The target is the HTH araC/xylS-type domain-containing protein from Pseudomonas syringae group genomosp. 3.

Target sequence: MTRDGYRDKGIVRAIEWLKLHYDEPLHVAQLAQLSGMASSTLHHNFRKLTGTSPVQYQKSLRLQAARSLMLTERVDVNTAALRVGYESVAQFGREYARRFGAPPSRDIRYARETGGRRD

Starting binder, a nanobody numbered sequentially along its chain: QVQLQESGGGLVQSGGSLRLSCAASRNIPGLNIKGWYRQAPGNQRELVASILSDGFAVYVDSVKGRFTISRDIAENTVYLQMNSLNPEDTAVYYCKGLLDTPRILEVYWGKGTQVTVSS

Predicted starting complex, target first:
């Protein structure tokens, strides 16, 4: 196995961990340990493979999961935010809008009114 | 509705063993059971063990060497072998699953099974 193969395996493991634990606080030291890397090396290699940082990757996972909860399970905005790990609904709303182009209530109303015809 | 179902809990004397298992109520493509958590009265739910797709397992320090997480991929069932139990292991044990598809990322929890360790 090449050096890149070992590095990629560690980052793949880190991604899987983030997916399983997106709703929990992120502990970068733990993520680095399970990836077999120091924290600075983890950040460098994670960005090289994914284009972003572990923290931003987790944020993206949380926002995606929250949108799915609201669309498929009709969970309200406040409940979705808390369930995916946000401590502030206001912060959730701002980050959601930045990611999806509209605040949660507007985005979900549009999706329901169009019957999901976004793509 | 999909539910995760734990089994194997019960009352056991200190030094004894139990084997927990967890399975989904029906098979859903993309749903994988990945971890065990526990909650003692008055405490927050804590991770006990996680197993990643490559077989890498993570344990909380207090159970290392005593507990083993394992998986039967064909049956989509996850086990927790608990040896050398002590009263501090007394808790409700929950399994955690992750539904991970191109469109959906959702966490599923089991209903919990009581483990009681008497001295």
């Amino acid at each position: 196995m090449t050096r890149d193969g070992y590095r990629d395996k560690g980052i793949v493991r880190a991604i899987e961990w983030l997916k399983l634990h997106y709703d929990e606080p992120l502990h970068v030291a733990q993520l680095a340990q399970l990836s077999g890397m120091a924290s600075s090396t983890l950040h460098h290699n994670f960005r090289k493979l994914t284009g972003t940082s572990p923290v931003q990757y987790q944020k993206s996972l949380r926002l995606q999961a929250a949108r799915s909860l609201m669309l498929t399970e009709r969970v309200d905005v406040n409940t979705a935010a808390l369930r995916v790990g946000y401590e502030s609904v206001a912060q959730f709303g701002r980050e959601y809008a930045r990611r999806f182009g509209a605040p949660p209530s507007r985005d979900i109303r549009y999706a329901r009114e169009t019957g999901g015809r976004r793509d | 509705q999909v539910q995760l179902q734990e089994s194997g809990g019960g009352l056991v004397q200190s030094g004894g063993s139990l084997r927990l298992s967890c399975a989904a109520s029906r098979n859903i493509p993309g749903l994988n059971i990945k971890g065990w958590y526990r909650q003692a009265p008055g405490n927050q739910r804590e991770l006990v063990a996680s197993i990643l797709s490559d077989g890498f397992a993570v344990y909380v320090d207090s159970v290392k060497g005593r507990f083993t997480i394992s998986r039967d991929i064909a049956e989509n069932t996850v086990y927790l072998q608990m040896n050398s139990l002590n009263p501090e292991d007394t808790a409700v044990y929950y399994c955690k699953g992750l539904l991970d598809t191109p469109r959906i990322l959702e966490v599923y929890w089991g209903k919990g099974t009581q483990v009681t360790v008497s001295s």

All structures and binding effects here were predicted by computation, and none was measured.

## Round 1: R103S

With R103S, the complex was predicted to be about as stable as before. R103, in the binder's CDR3 loop, only grazed the target's Q64 and S68, and serine did the same. The long, charged side chain apparently contributed little, and the starting design remained the current lead.

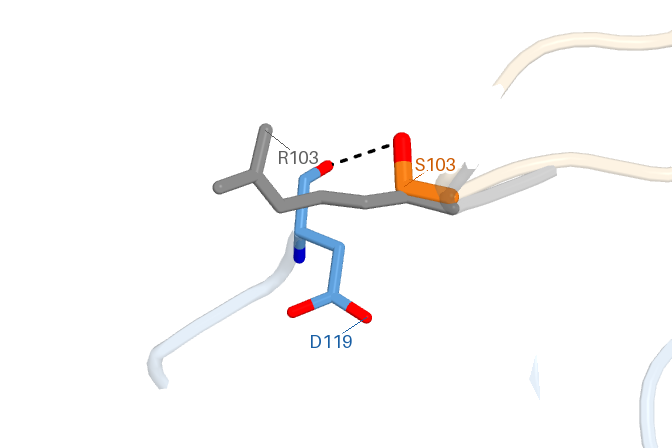
R103S is shown with the target's D119, with the old side chain in gray, the new one in orange and the target residue in blue. Throughout, dashed lines are the polar contacts of just the one model drawn; the discussion ignores those that don't recur across predictions.

## Round 2: F56V

The predicted affinity of the F56V variant came out roughly even with the current lead, so the change was not kept. In CDR2, F56 had rested against the target's R13 and L34. The smaller valine hardly reached them, but the binder's L52 picked up contact with L34, perhaps compensating.

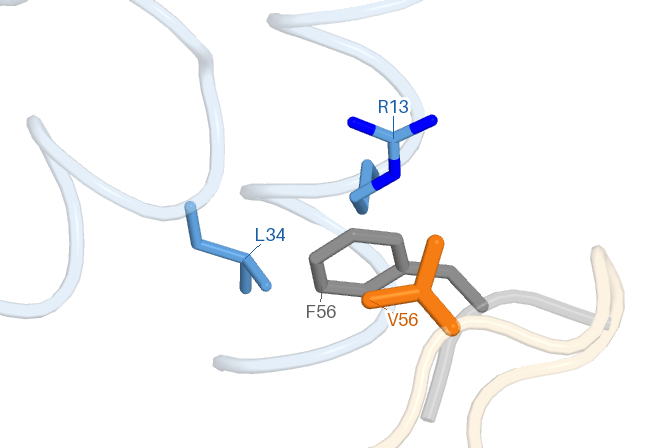
F56V is shown with the target's R13 and L34.

## Round 3: K96F+E106F

Making K96F+E106F in CDR3 sent predicted binding sharply down, and both changes were dropped. K96 had formed salt bridges with the target's D23 and E24 and a hydrogen bond to the backbone of its L20, while E106 sat near the target's similarly charged E73.

The variant could not be placed reliably on the target. Losing lysine's charge beside an acidic loop is a plausible cause, though the two changes were not separated.

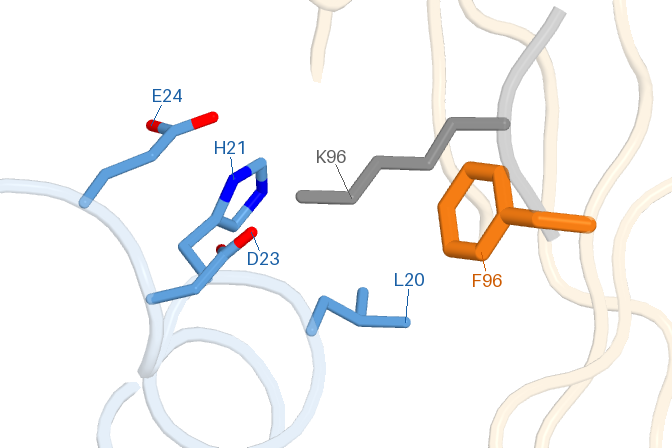
K96F is shown with the target's L20, H21, D23 and E24.

## Round 4: F56G

Given F56G, the binder formed a complex of much the same computed stability, and the current lead stood. Glycine gave up the ring's contact with the target's L34 and only brushed its R13. Since the whole side chain could go, its packing probably added little.

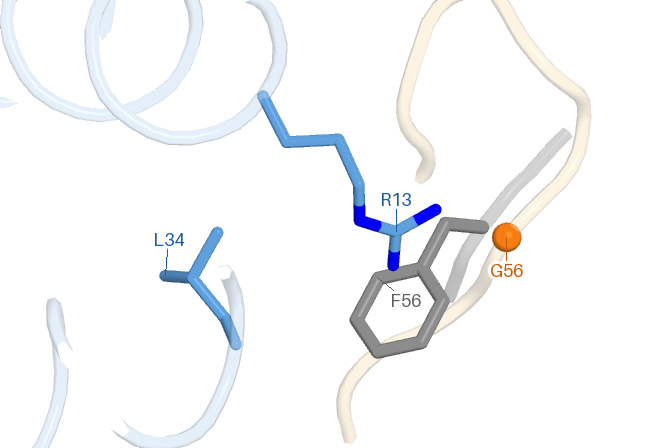
F56G is shown with the target's R13 and L34.

## Round 5: D100E+E106S

Set against the current lead, D100E+E106S came out about level in predicted affinity and was not adopted. In CDR3, E100 kept aspartate's salt bridge to the target's K19 and added some packing against it. S106 removed the negative charge near the target's E73 but only skimmed that residue and Y22. Relieving the likely repulsion did not seem enough in this pairing.

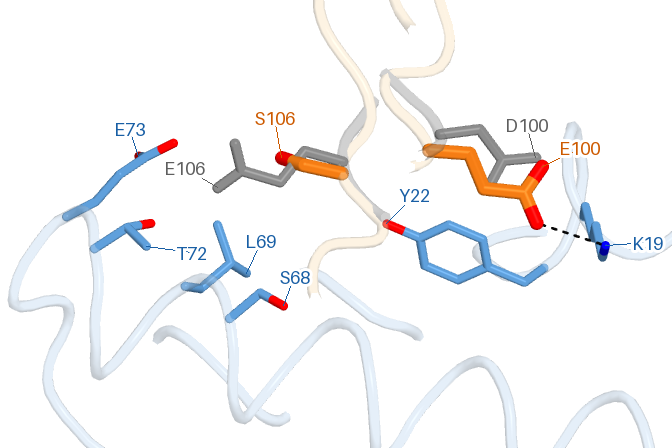
D100E+E106S is shown with the target's K19, Y22, S68, L69, T72 and E73.

## Round 6: L52K

When L52K was made in CDR2, predicted binding fell steeply, and leucine stayed. L52 had lain against R13 and E16 on a target helix. The variant gave no dependable binding geometry, so lysine's contacts are unknown. A positive charge in this spot may have been costly to bury, or repelled by the target's R13.

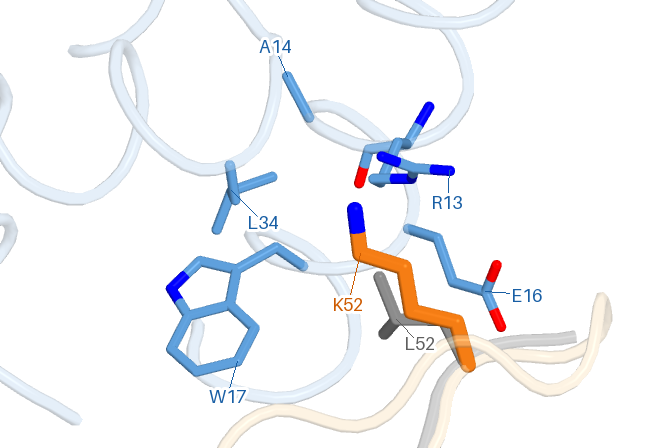
L52K, laid onto the earlier design's pose, is shown with the target's R13, A14, E16, W17 and L34.

## Round 7: D54E+L98E

With D54E+L98E, the complex was predicted to be far less stable, and the pair was discarded. D54 in CDR2 had made a salt bridge with the target's R13, and L98 in CDR3 had nestled against its K19 and L20.

How the variant would sit was uncertain. Lengthening the acid could have disturbed the bridge, and replacing leucine with a charge could have spoiled a hydrophobic contact, but neither can be singled out.

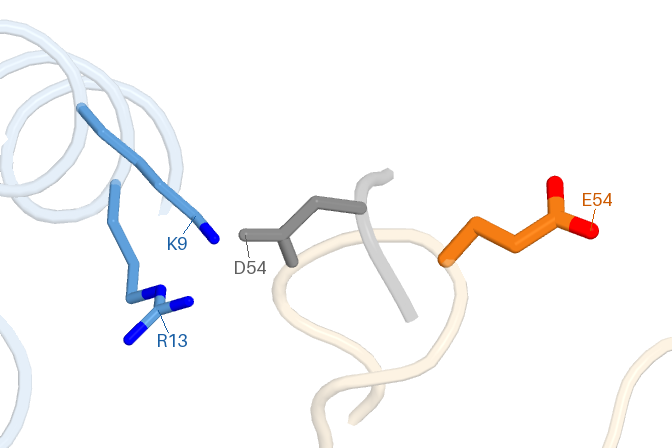
D54E, laid onto the earlier design's pose, is shown with the target's K9 and R13.

## Round 8: D100E

The modelled affinity of D100E alone roughly matched the current lead, which kept its aspartate. As in round 5, glutamate preserved the salt bridge to the target's K19 and also lay against it. This site seemed to accept either length of acid.

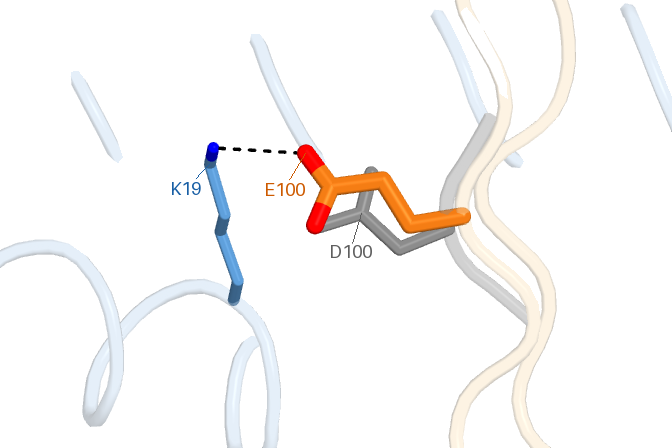
D100E is shown with the target's K19.

## Round 9: E106R

Making E106R raised predicted binding, and the variant became the current lead. Where glutamate had faced a like charge, arginine formed a salt bridge with the target's E73. It also leaned against the target's L69 and E73 and hydrogen-bonded to its S68 and T72. Serine had brought no gain in round 5, so these new contacts probably mattered beyond the removal of the acid.

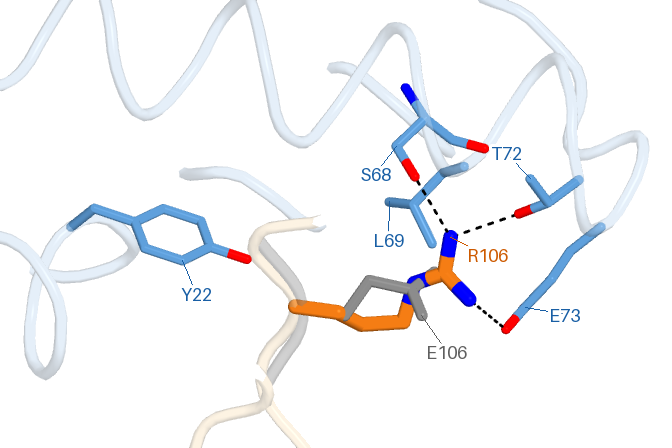
E106R is shown with the target's Y22, S68, L69, T72 and E73.

## Round 10: F56Y+V58G

Once the binder acquired F56Y+V58G in CDR2, the modelled complex was about as stable as before, and neither change was kept. Tyrosine covered the target's R13 and L34 as phenylalanine had. Glycine lost valine's contact with the target's W17, but the binder's L52 now reached W17 and its L105 reached the target's K19, possibly offsetting the loss.

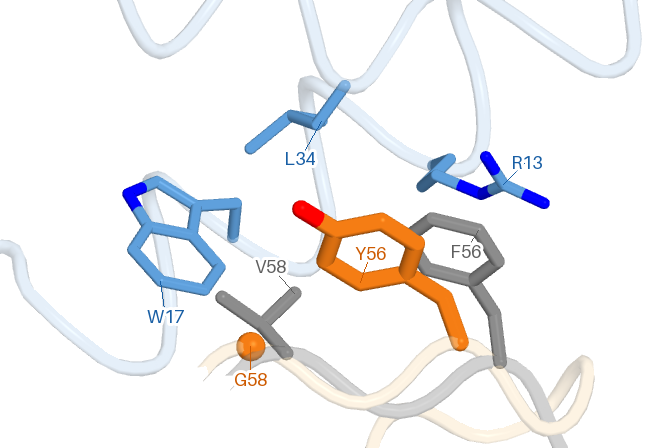
F56Y+V58G is shown with the target's R13, W17 and L34.

## Round 11: K96S

The predicted affinity of K96S came out behind the current lead, so lysine stayed. Serine made no lasting contact, giving up the salt bridges to the target's D23 and E24 and the hydrogen bond to its L20 backbone.

The binder's K34, in CDR1, took over the links to L20 and E24 but lost its own bridge to the target's E16. That rearrangement apparently could not replace a positive charge at position 96.

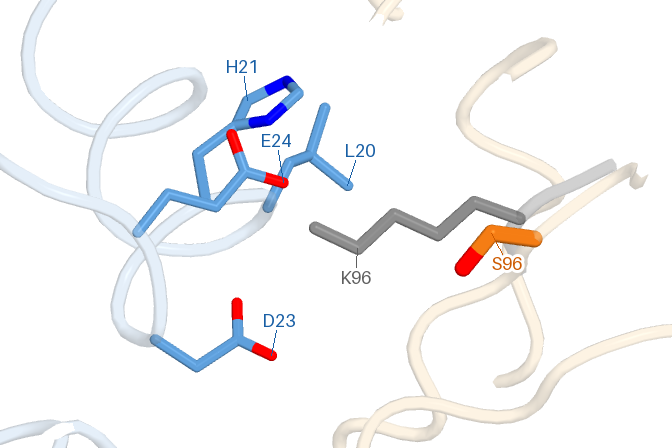
K96S is shown with the target's L20, H21, D23 and E24.

## Round 12: D54V

Putting D54V into the binder lowered predicted binding, and the change was dropped. Aspartate's salt bridge with the target's R13 disappeared, and the nonpolar valine found no consistent partner. As a single change, this suggested that the charge pair helped hold CDR2 against the helix.

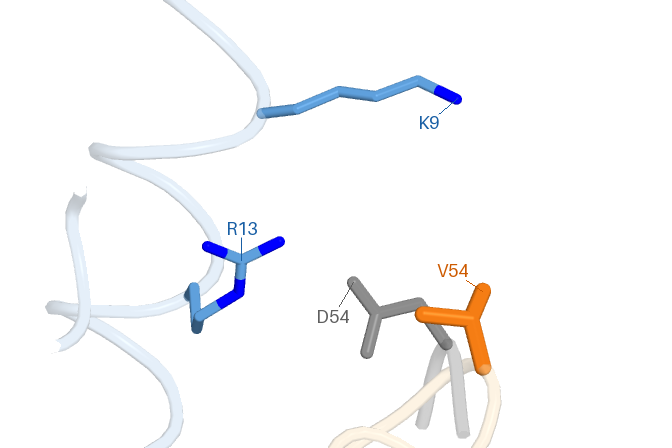
D54V is shown with the target's K9 and R13.

## Round 13: F56Y+A57T

With F56Y+A57T, the computed stability of the complex hardly moved, and the current lead stood. Tyrosine again kept the ring contacts with the target's R13 and L34, while the binder's position 57 engaged the target as neither alanine nor threonine. The extra contacts made by the binder's L52 and L105 in round 10 returned, without evident benefit.

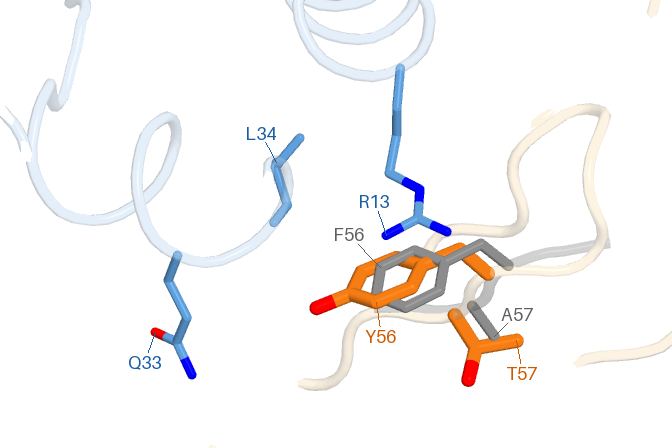
F56Y+A57T is shown with the target's R13, Q33 and L34.

## Round 14: I33P+L105F

The I33P+L105F variant came out ahead in predicted affinity and became the current lead, retaining E106R. In CDR3, L105 had touched the target's Y22 and L61. The larger F105 kept both, reached the target's K19 and A65, and made a backbone hydrogen bond to its S68. The binder's I104 also settled against the target's T72.

Elsewhere, the binder's K34 and L52 lost their links to the target's E16, and its L98 lost contact with the target's L20. Position 33, in CDR1, had no persistent contact before or after. Fuller aromatic packing may explain the gain, but proline could have helped by shaping its loop, and neither change was tried alone.

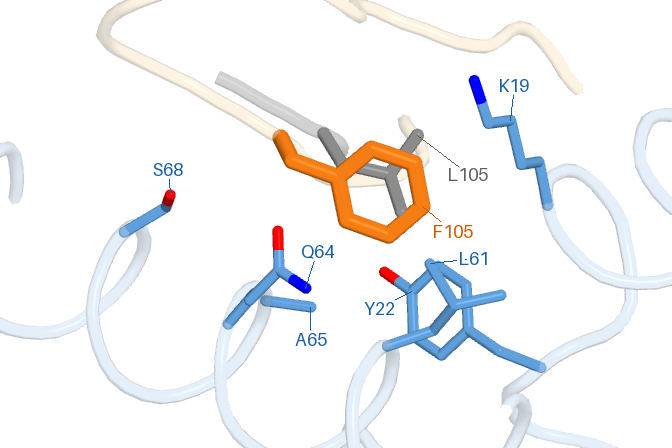
L105F is shown with the target's K19, Y22, L61, Q64, A65 and S68.

## Round 15: D54E+D100Y

Making D54E+D100Y cut predicted binding heavily, and the pair was set aside. E54 lost the salt bridge to the target's R13 and merely brushed its K9. Y100 lay against the target's K19 but could not pair with its charge. The lost bridges probably explain the drop, although their shares are unknown, and D54E was never tried alone.

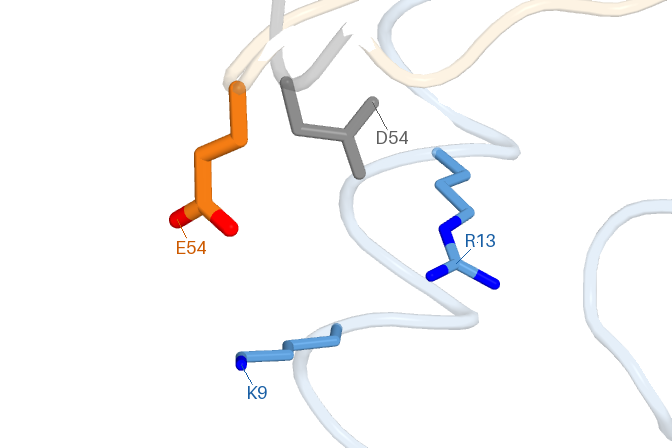
D54E is shown with the target's K9 and R13.

## Round 16: R106A

Given R106A, the complex was expected to be about as stable as before, so the current lead kept arginine. Alanine lost the salt bridge to the target's E73 but still touched its L69. Meanwhile the binder's Y108 hydrogen-bonded to E73, and its F105 and V107 gained contact with the target's Q64 and L20, respectively. Arginine's bridge therefore looked dispensable in this background, perhaps because its neighbours compensated.

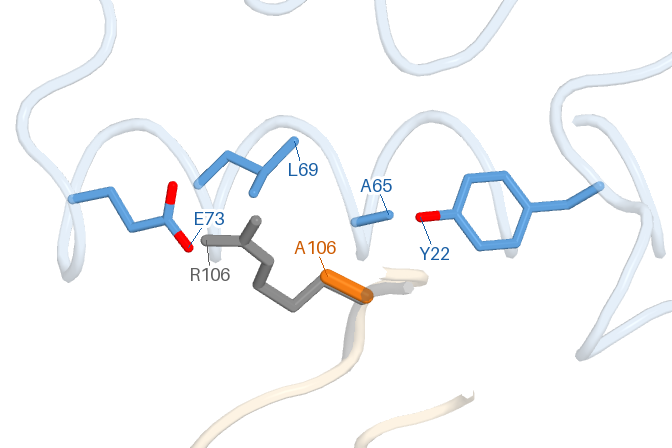
R106A is shown with the target's Y22, A65, L69 and E73.

## What this target wants

The best design came from round 14 and carried I33P+L105F+E106R. It was predicted to bind far better than the start, with a confidently modelled interface.

Final sequence: QVQLQESGGGLVQSGGSLRLSCAASRNIPGLNPKGWYRQAPGNQRELVASILSDGFAVYVDSVKGRFTISRDIAENTVYLQMNSLNPEDTAVYYCKGLLDTPRIFRVYWGKGTQVTVSS

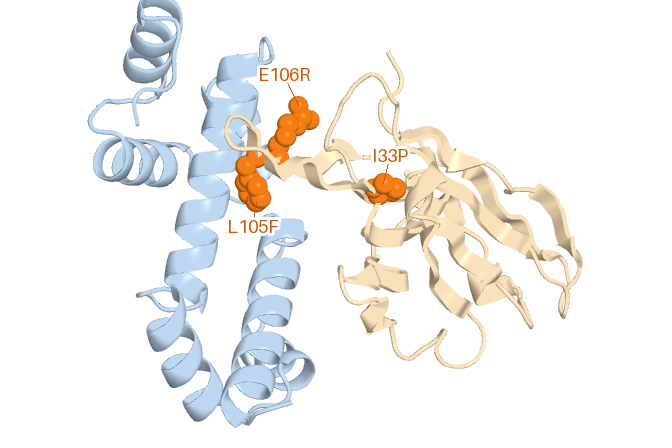
The final complex is shown with the target in pale blue, the binder in pale orange and the side chains that differ from the start as orange spheres.

The predictions favor a binder that complements the target's charges: lysine at 96 for the target's D23 and E24, aspartate at 54 for its R13, and either acid at 100 for its K19. They also favor keeping leucine at 52 and, less certainly, at 98. The binder's Y37, L47 and S50 met the target's H21, and S53 its E16, but these were never varied.

In CDR3, the predictions favor phenylalanine at 105, tried only alongside proline at 33, against the target's Y22, L61 and A65. At 106, they favor a non-acidic residue that touches the target's L69, with alanine matching arginine in the final background. Binder positions 56, 57, 58 and 103 tolerated the changes tried without predicted gain.

The changes to avoid, on these predictions, are lysine at 52 and removing the charge at 54 or 96. Glutamate at 54 or 98, tyrosine at 100 and phenylalanine at 106 also call for caution, though each appeared only as part of a pair.